Our target is the [ribosomal protein bS18]-alanine N-acetyltransferase of Marinobacter, an enzyme that acetylates the N-terminus of a ribosomal protein. The site we care about runs across several strands and is bordered by loops and helices, with a mix of hydrophobic side chains, charges and exposed backbone.

Here is the target: MGDRTKAYQQVAQGDLIIDNLTPKELPTILEIERGCHSNPWSAGIFEDCFKSTYRLWAARRNGELAGFAVVAYQYDEAHLLNLCVAPAARGLGVARRLLQYLIARSGHDGMQLLLLEVRHSNRPAYRLYCSEGFEQVGVRPDYYPAPNGRENARVMTRPCLL

And here is our starting design, a helical minibinder of 80 residues: MEKLTVEELLEEFQKGKKERYTSLYKKALDRLYEIFMANKDFILSQVEKYGLNDEKIRTLYMAYQAVLLEKEIEKIGANA

Modelled complex:
Amino acid sequence: MGDRTKAYQQVAQGDLIIDNLTPKELPTILEIERGCHSNPWSAGIFEDCFKSTYRLWAARRNGELAGFAVVAYQYDEAHLLNLCVAPAARGLGVARRLLQYLIARSGHDGMQLLLLEVRHSNRPAYRLYCSEGFEQVGVRPDYYPAPNGRENARVMTRPCLL
Amino acid sequence: MEKLTVEELLEEFQKGKKERYTSLYKKALDRLYEIFMANKDFILSQVEKYGLNDEKIRTLYMAYQAVLLEKEIEKIGANA
Repeated sequence: MGDRTKAYQQVAQGDLIIDNLTPKELPTILEIERGCHSNPWSAGIFEDCFKSTYRLWAARRNGELAGFAVVAYQYDEAHLLNLCVAPAARGLGVARRLLQYLIARSGHDGMQLLLLEVRHSNRPAYRLYCSEGFEQVGVRPDYYPAPNGRENARVMTRPCLL
Repeated sequence: MEKLTVEELLEEFQKGKKERYTSLYKKALDRLYEIFMANKDFILSQVEKYGLNDEKIRTLYMAYQAVLLEKEIEKIGANA
């Protein structure tokens, strides 16, 4: 029974490697993306990200893509555009590890502030972001599609250095 | 109804870093973008030559870049 409480720490310390997402992985990226979001990004959006100056980070567990993040830099601000963890890799701290990595990397790259949008109803992501020092600073009204119309996005920020 | 000066627009943009997407922040951002676009070649030349040392040039440049990223976010549907 106690062994299950340590699985999170083992993933965070042992098997999880964070490096660059690659275009060859696009089929796997799309599969993971469809498991994360009710309105997933298209292949074309990811292809455009690979052609851009964006930072595309991969989290790999035993060599397999477990999650990814897409970050856009704009002057001194870093915008987290997407953060997504494969369903099979959830509950293992992958999202937190990616988030901590991109925060630290953005700060080292000279960014002063991070920003993101997250569905109002996505309580687990909201809690994750708050626990990592993000604060809500605004709302994008009716930004996301939802079953009975549309849903707001929370706009959240944190300084790169707390 | 009052028309904001450039200085007031700069102040509202800076306040918006913590309280983004208010009606006033959006108006300030849109107006600063218009000012940037009317003076684009001059502002970009100042940034290239002197960097972002001048507060007004810096804020106009930041507003311009924020609008570009905003357009991209609206296009792709950012989803953290």

Every structure and binding effect we discuss is computed, and none is measured in a laboratory.

At the outset, the binder's first helix sets R20 against target E77 and Y21 against target R140. Its third helix runs past target Y75, Q74 and H79 toward W41. Its tail, G77 to A80, makes backbone-to-backbone hydrogen bonds with target L81 and E117. Each round applies changes to the best design so far, which we call the incumbent.

## Round 1: E74V + A78L

We begin with E74V + A78L, which ranks far lower than the start. In the incumbent, binder E74 forms a salt bridge with target R140, and A78 in the tail nestles against target L81 and E117. The variant cannot be placed reliably, so we can only infer the cause: valine gives up the charge, and leucine may crowd the tail.

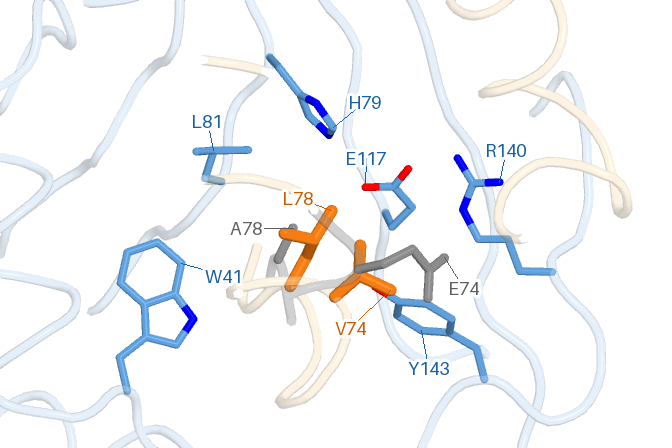
E74V + A78L near target L81, E117, R140 and Y143, with old side chains gray, new ones orange and target residues blue. Each close-up shows one of several predicted models, with close polar atoms joined by dashes; the text goes by what most predictions agree on, which may be fewer bonds.

## Round 2: R20T + R58Y

With R20T + R58Y, the modelled interaction gets weaker, and we keep the start. There, binder R20 pairs with target E77 and lies along L115 and V137, while binder R58 leans on target Y75. The new pose is uncertain, but a short, neutral threonine cannot replace that salt bridge, which may explain part of the loss.

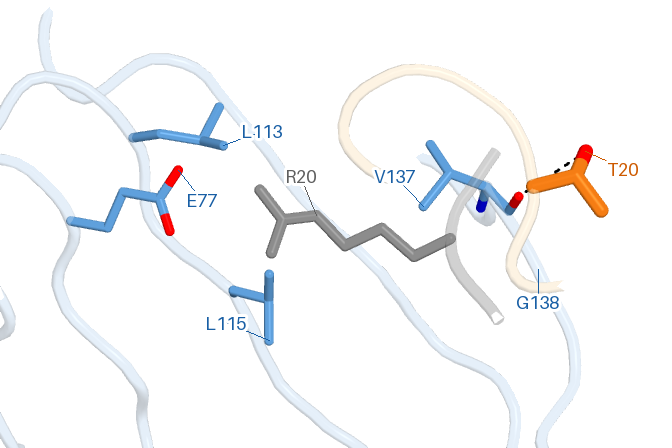
R20T beside target E77, L115 and V137.

## Round 3: T59D + M62L

T59D + M62L, both in the third helix, scores above the start and becomes the incumbent. Leucine keeps methionine's contact with target Y75 and adds a hydrogen bond from its backbone to target Q74. Position 59 has no lasting contact before or after, and binder R20 loses its salt bridge to target E77. These contacts offer no clear explanation for the gain.

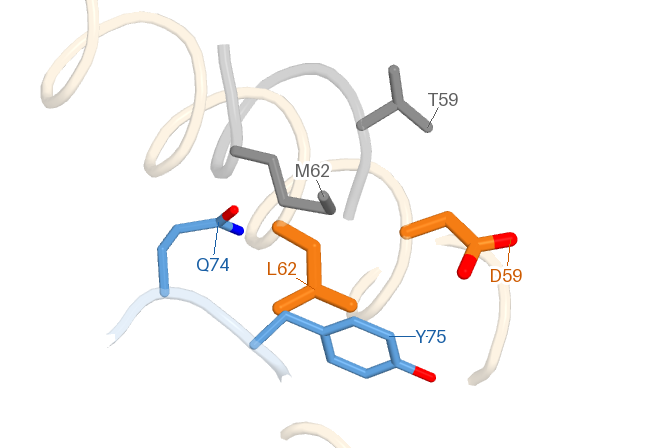
T59D + M62L near target Q74 and Y75, with the old binder laid onto the new pose.

## Round 4: L69Y + A80L

L69Y + A80L is strongly disfavored by the calculation. In the incumbent, L69 of the third helix rests against target A72, Q74 and H79, and the terminal A80 tucks among target L80, L116 and Y129. Both replacements are bigger, so crowding is plausible, though we have no trustworthy pose in which to check.

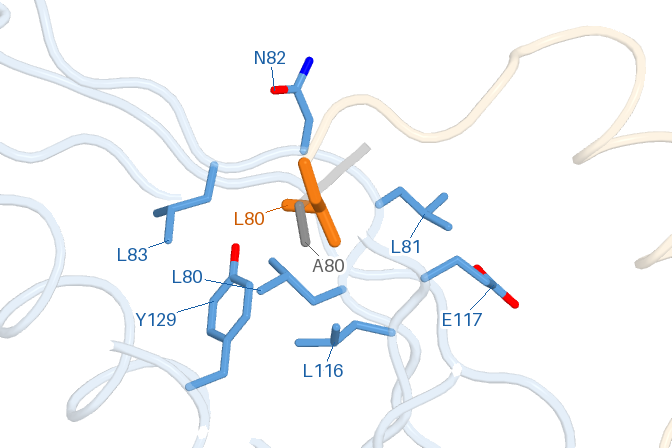
A80L among target L80, L116, E117 and Y129.

## Round 5: N79V + A80I

Next comes N79V + A80I, in the tail, and it scores far below the incumbent. Binder N79 had hydrogen-bonded to target H37, with the backbones of N79 and A80 pairing with target L81 and E117. Again the variant's placement is unresolved. Valine lacks asparagine's polar group, and two branched side chains may fit poorly so near the target's strands.

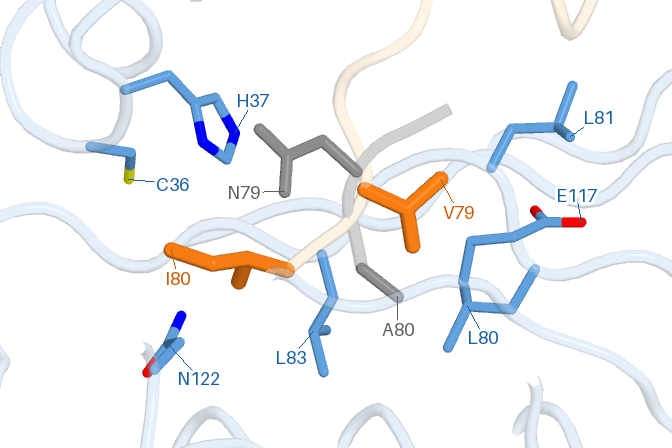
N79V + A80I near target H37, L80, L81 and E117.

## Round 6: Y21R + I76A

Y21R + I76A is predicted to diminish binding. Binder position 21 trades contacts with target V139 and R140 for a salt bridge to E77, while binder K17 loses its own bridge to that glutamate. At the end of the third helix, alanine still touches target W41 but gives up isoleucine's contact with I45 and its backbone hydrogen bond to W41. The pose shifts, and the new charge pair apparently fails to cover the losses.

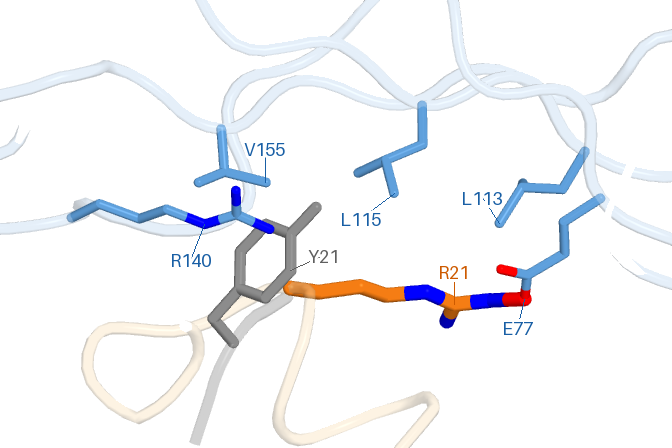
Y21R near target E77, L115 and R140, with the old binder laid onto the new pose.

## Round 7: L62M + E70M

With L62M + E70M, the modelled interaction gets much stronger, and we carry both forward alongside D59. Position 62 returns to methionine, keeping target Y75 but losing the hydrogen bond to Q74. Position 70 exchanges a salt bridge with target R140 for packing against Q74.

The binder also repositions: in its first helix, F13 now meets target Y75, and K17 gains a salt bridge to target D76. Perhaps a flexible, neutral residue at 70 permits a better seating, but we cannot separate the two changes.

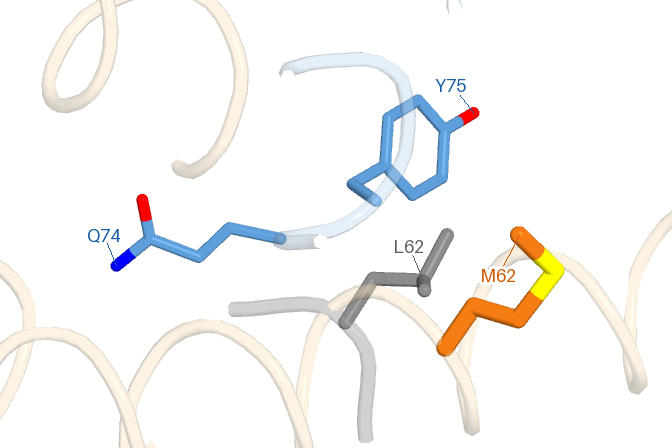
L62M beside target Q74 and Y75.

## Round 8: I73T + A78S

I73T + A78S ranks far lower than our new incumbent. Binder I73 had lain against target Y54, Q74 and L81; threonine keeps L81 and hydrogen-bonds to Q74, but loses Y54. In the tail, serine adds hydrogen bonds to the backbone of target L81 and E117. Why don't they help? Polar groups must shed water to enter an interface, and the new bonds may not repay both that cost and the lost packing.

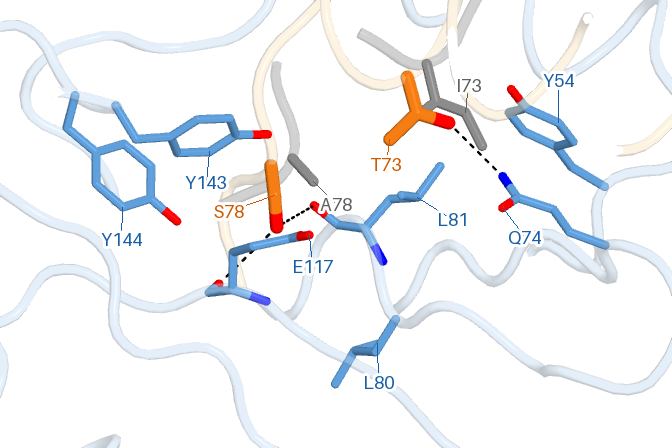
I73T + A78S among target Y54, Q74, L81 and E117.

## Round 9: F13G + A78F

The calculation strongly disfavors F13G + A78F. Glycine removes the ring that met target Y75, and may also loosen the first helix. At binder position 78, phenylalanine reaches beyond target L81 to E117 and Y143, yet the binder moves and its K17 loses the salt bridges to target D76 and E77. Extra local contact seems to come at the expense of the wider fit.

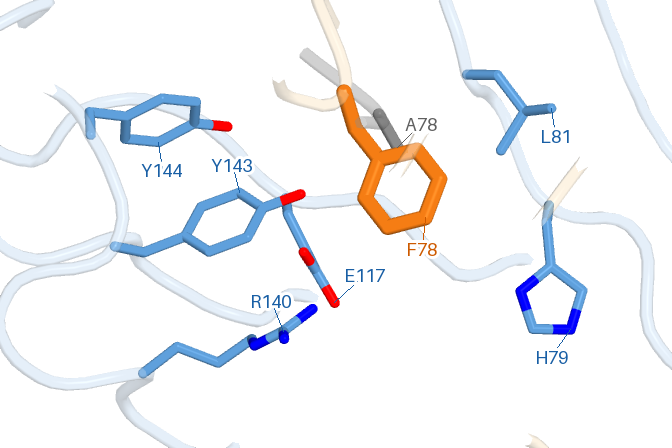
A78F near target L81, E117, Y143 and Y144.

## Round 10: D59M + A66M

D59M + A66M, in the third helix, is predicted to diminish binding sharply. In the incumbent, D59 now hydrogen-bonds to target Y75, and A66 sits against target Q74 and Y75. Methionine at 59 only grazes Y75, and methionine at 66 retains just Q74. A looser hold on that tyrosine is a likely contributor.

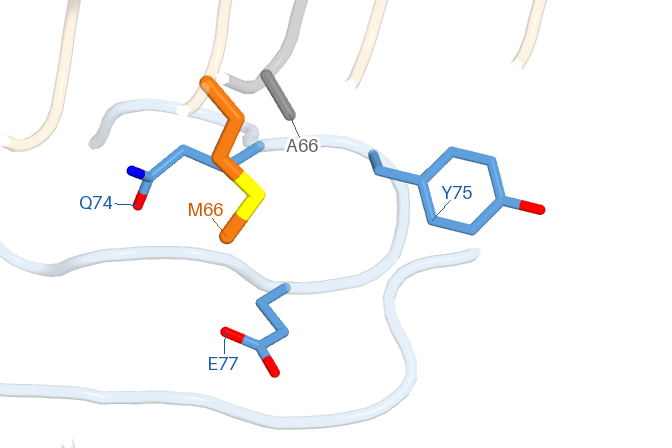
A66M beside target Q74, Y75 and E77.

## Round 11: K17Y + R20A

K17Y + R20A scores far below the incumbent. These first-helix residues had faced an acidic patch, K17 pairing with target D76 and E77, and R20 with E77. No dependable pose emerges for the variant, but removing both positive charges presumably costs the binder its attraction to that patch.

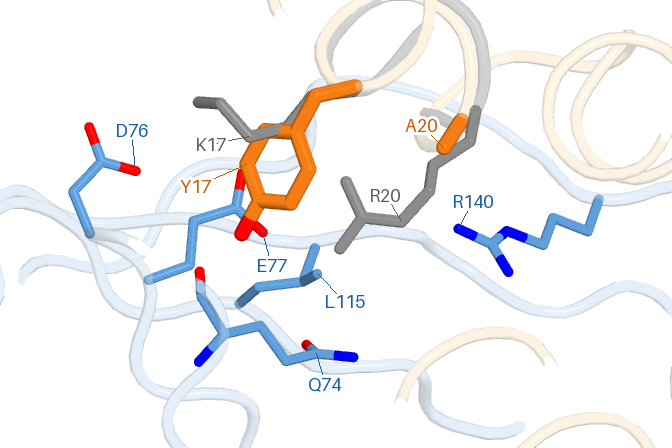
K17Y + R20A near target D76, E77 and R140, with the variant laid onto the earlier design's pose.

## Round 12: R20N + L69H

Under R20N + L69H, the modelled interaction gets much weaker. Asparagine keeps the backbone hydrogen bond to target R140 but loses the salt bridge to E77. Histidine keeps leucine's neighbours, target Y54 and Q74, and hydrogen-bonds to both. Nearby, however, binder D59 loses its hydrogen bond to target Y75, and binder M70 leaves target Q74. The lost charge, a disturbed third helix or both could be responsible.

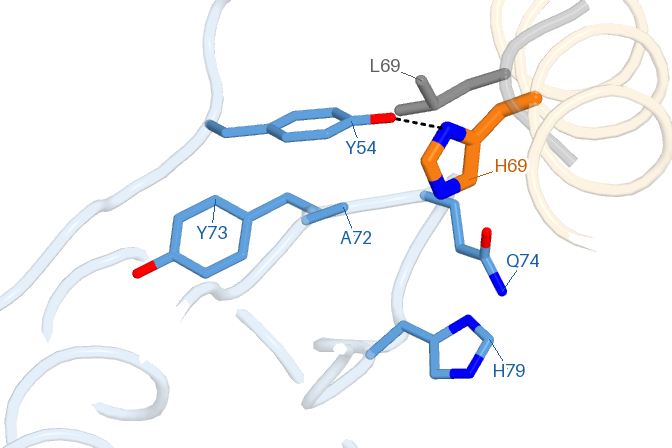
L69H among target Y54, Q74 and H79.

## Round 13: M62F + A63Y

M62F + A63Y ranks lower than the incumbent. Both new rings on the third helix lie against target Y75, which M62 already contacted and A63 only brushed. Meanwhile binder A66 loses its contact with that tyrosine. The bulkier pair may simply displace a closer fit.

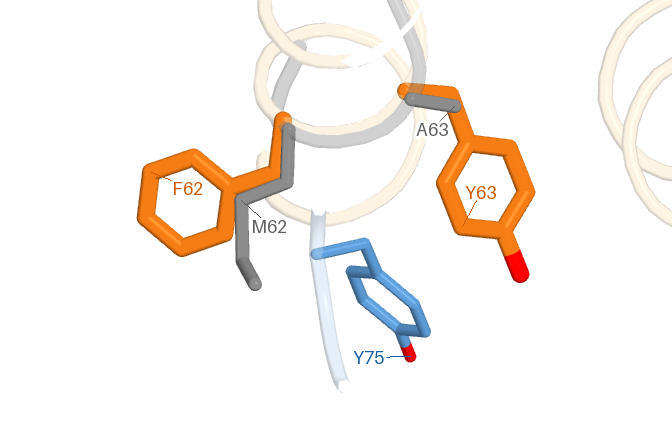
M62F + A63Y beside target Y75.

## Round 14: T22W + A63F

T22W + A63F is heavily disfavored by the calculation. In the loop after the first helix, threonine had skimmed target V139, whereas tryptophan lies against target R140 and V155. Phenylalanine at 63 finds no consistent partner. Around the tryptophan, binder R20 loses its hydrogen bond to target R140, and binder S23 and Y25 leave target P141 and Y143, respectively. This suggests that the large ring unsettles its neighbours.

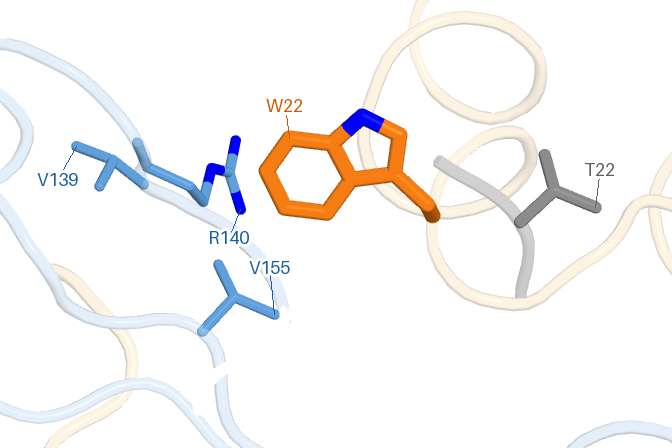
T22W near target V139, R140 and V155, with the old binder laid onto the new pose.

## Round 15: Y21F + G77N

For Y21F + G77N, predicted binding falls steeply. Without its hydroxyl, binder residue 21 loses a hydrogen bond to target E77 and settles against V137, V155 and T157. In the tail, glycine's backbone hydrogen bond to target W41 gives way to asparagine's bond to target Y143. Either the hydroxyl or glycine's backbone freedom may matter here.

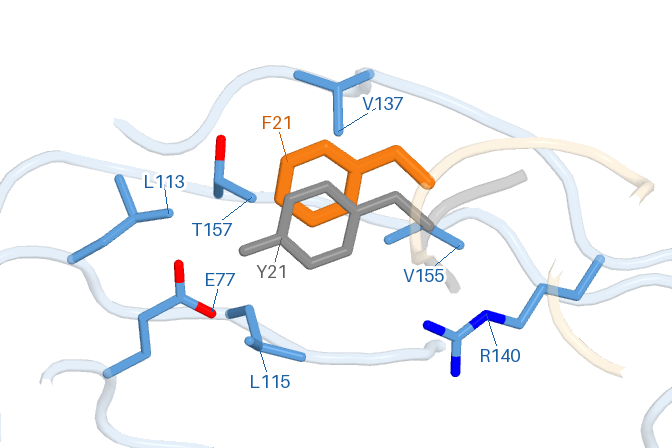
Y21F among target E77, V137, V155 and T157.

## Round 16: V6I + S23G

V6I + S23G scores about level with the incumbent, which we keep. Position 6, in the first helix, has no persistent target contact with either side chain. In the following loop, serine's contact with target P141 becomes a glancing one between glycine and target V139, so that serine appears to contribute little.

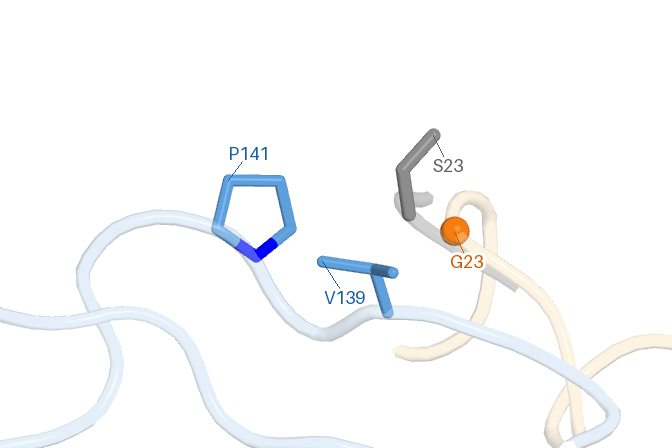
S23G near target V139 and P141.

## What the target wants

Our best design comes from round 7 and ranks far higher than the start, with a confidently predicted interface. Because position 62 returns to methionine, its net changes are just T59D + E70M.

Here is its sequence: MEKLTVEELLEEFQKGKKERYTSLYKKALDRLYEIFMANKDFILSQVEKYGLNDEKIRDLYMAYQAVLLMKEIEKIGANA

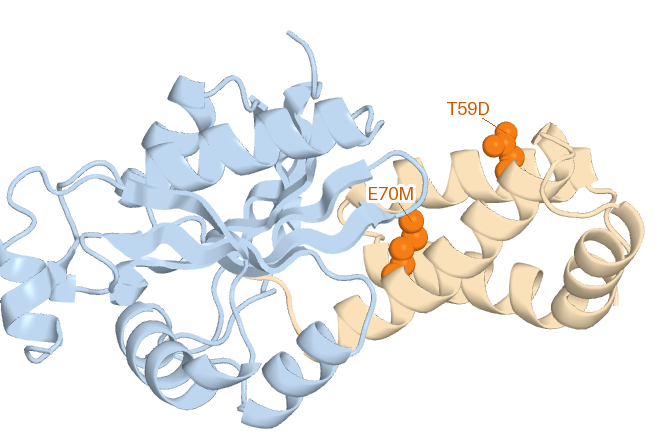
The whole final complex, with the target pale blue, the binder pale orange and the side chains that differ from the start as orange spheres.

Since the changes come in pairs, our reading of any single position is an inference. On the binder's first helix, the predictions favor positive charges at 17 and 20 facing target D76 and E77, a tyrosine at 21 to hydrogen-bond with that E77, and phenylalanine at 13 against target Y75.

Along the third helix, they favor aspartate at 59, bonding to target Y75, followed by a largely nonpolar face. That means methionine at 62 and 70, small residues at 63 and 66, and aliphatic L69, I73 and I76, together covering target Y75, Q74, Y54, L81 and W41. In the tail, they favor glycine at 77, alanine at 78 and 80, and asparagine at 79, with the backbone pairing with target L81 and E117.

The predictions argue against enlarging the tail's small residues, removing the first helix's positive charges, making 69 or 73 polar, and adding large rings at 22, 62 or 63. Several lower-ranked variants gain a hydrogen bond or salt bridge, so judge each new contact by what the rest of the interface gives up for it.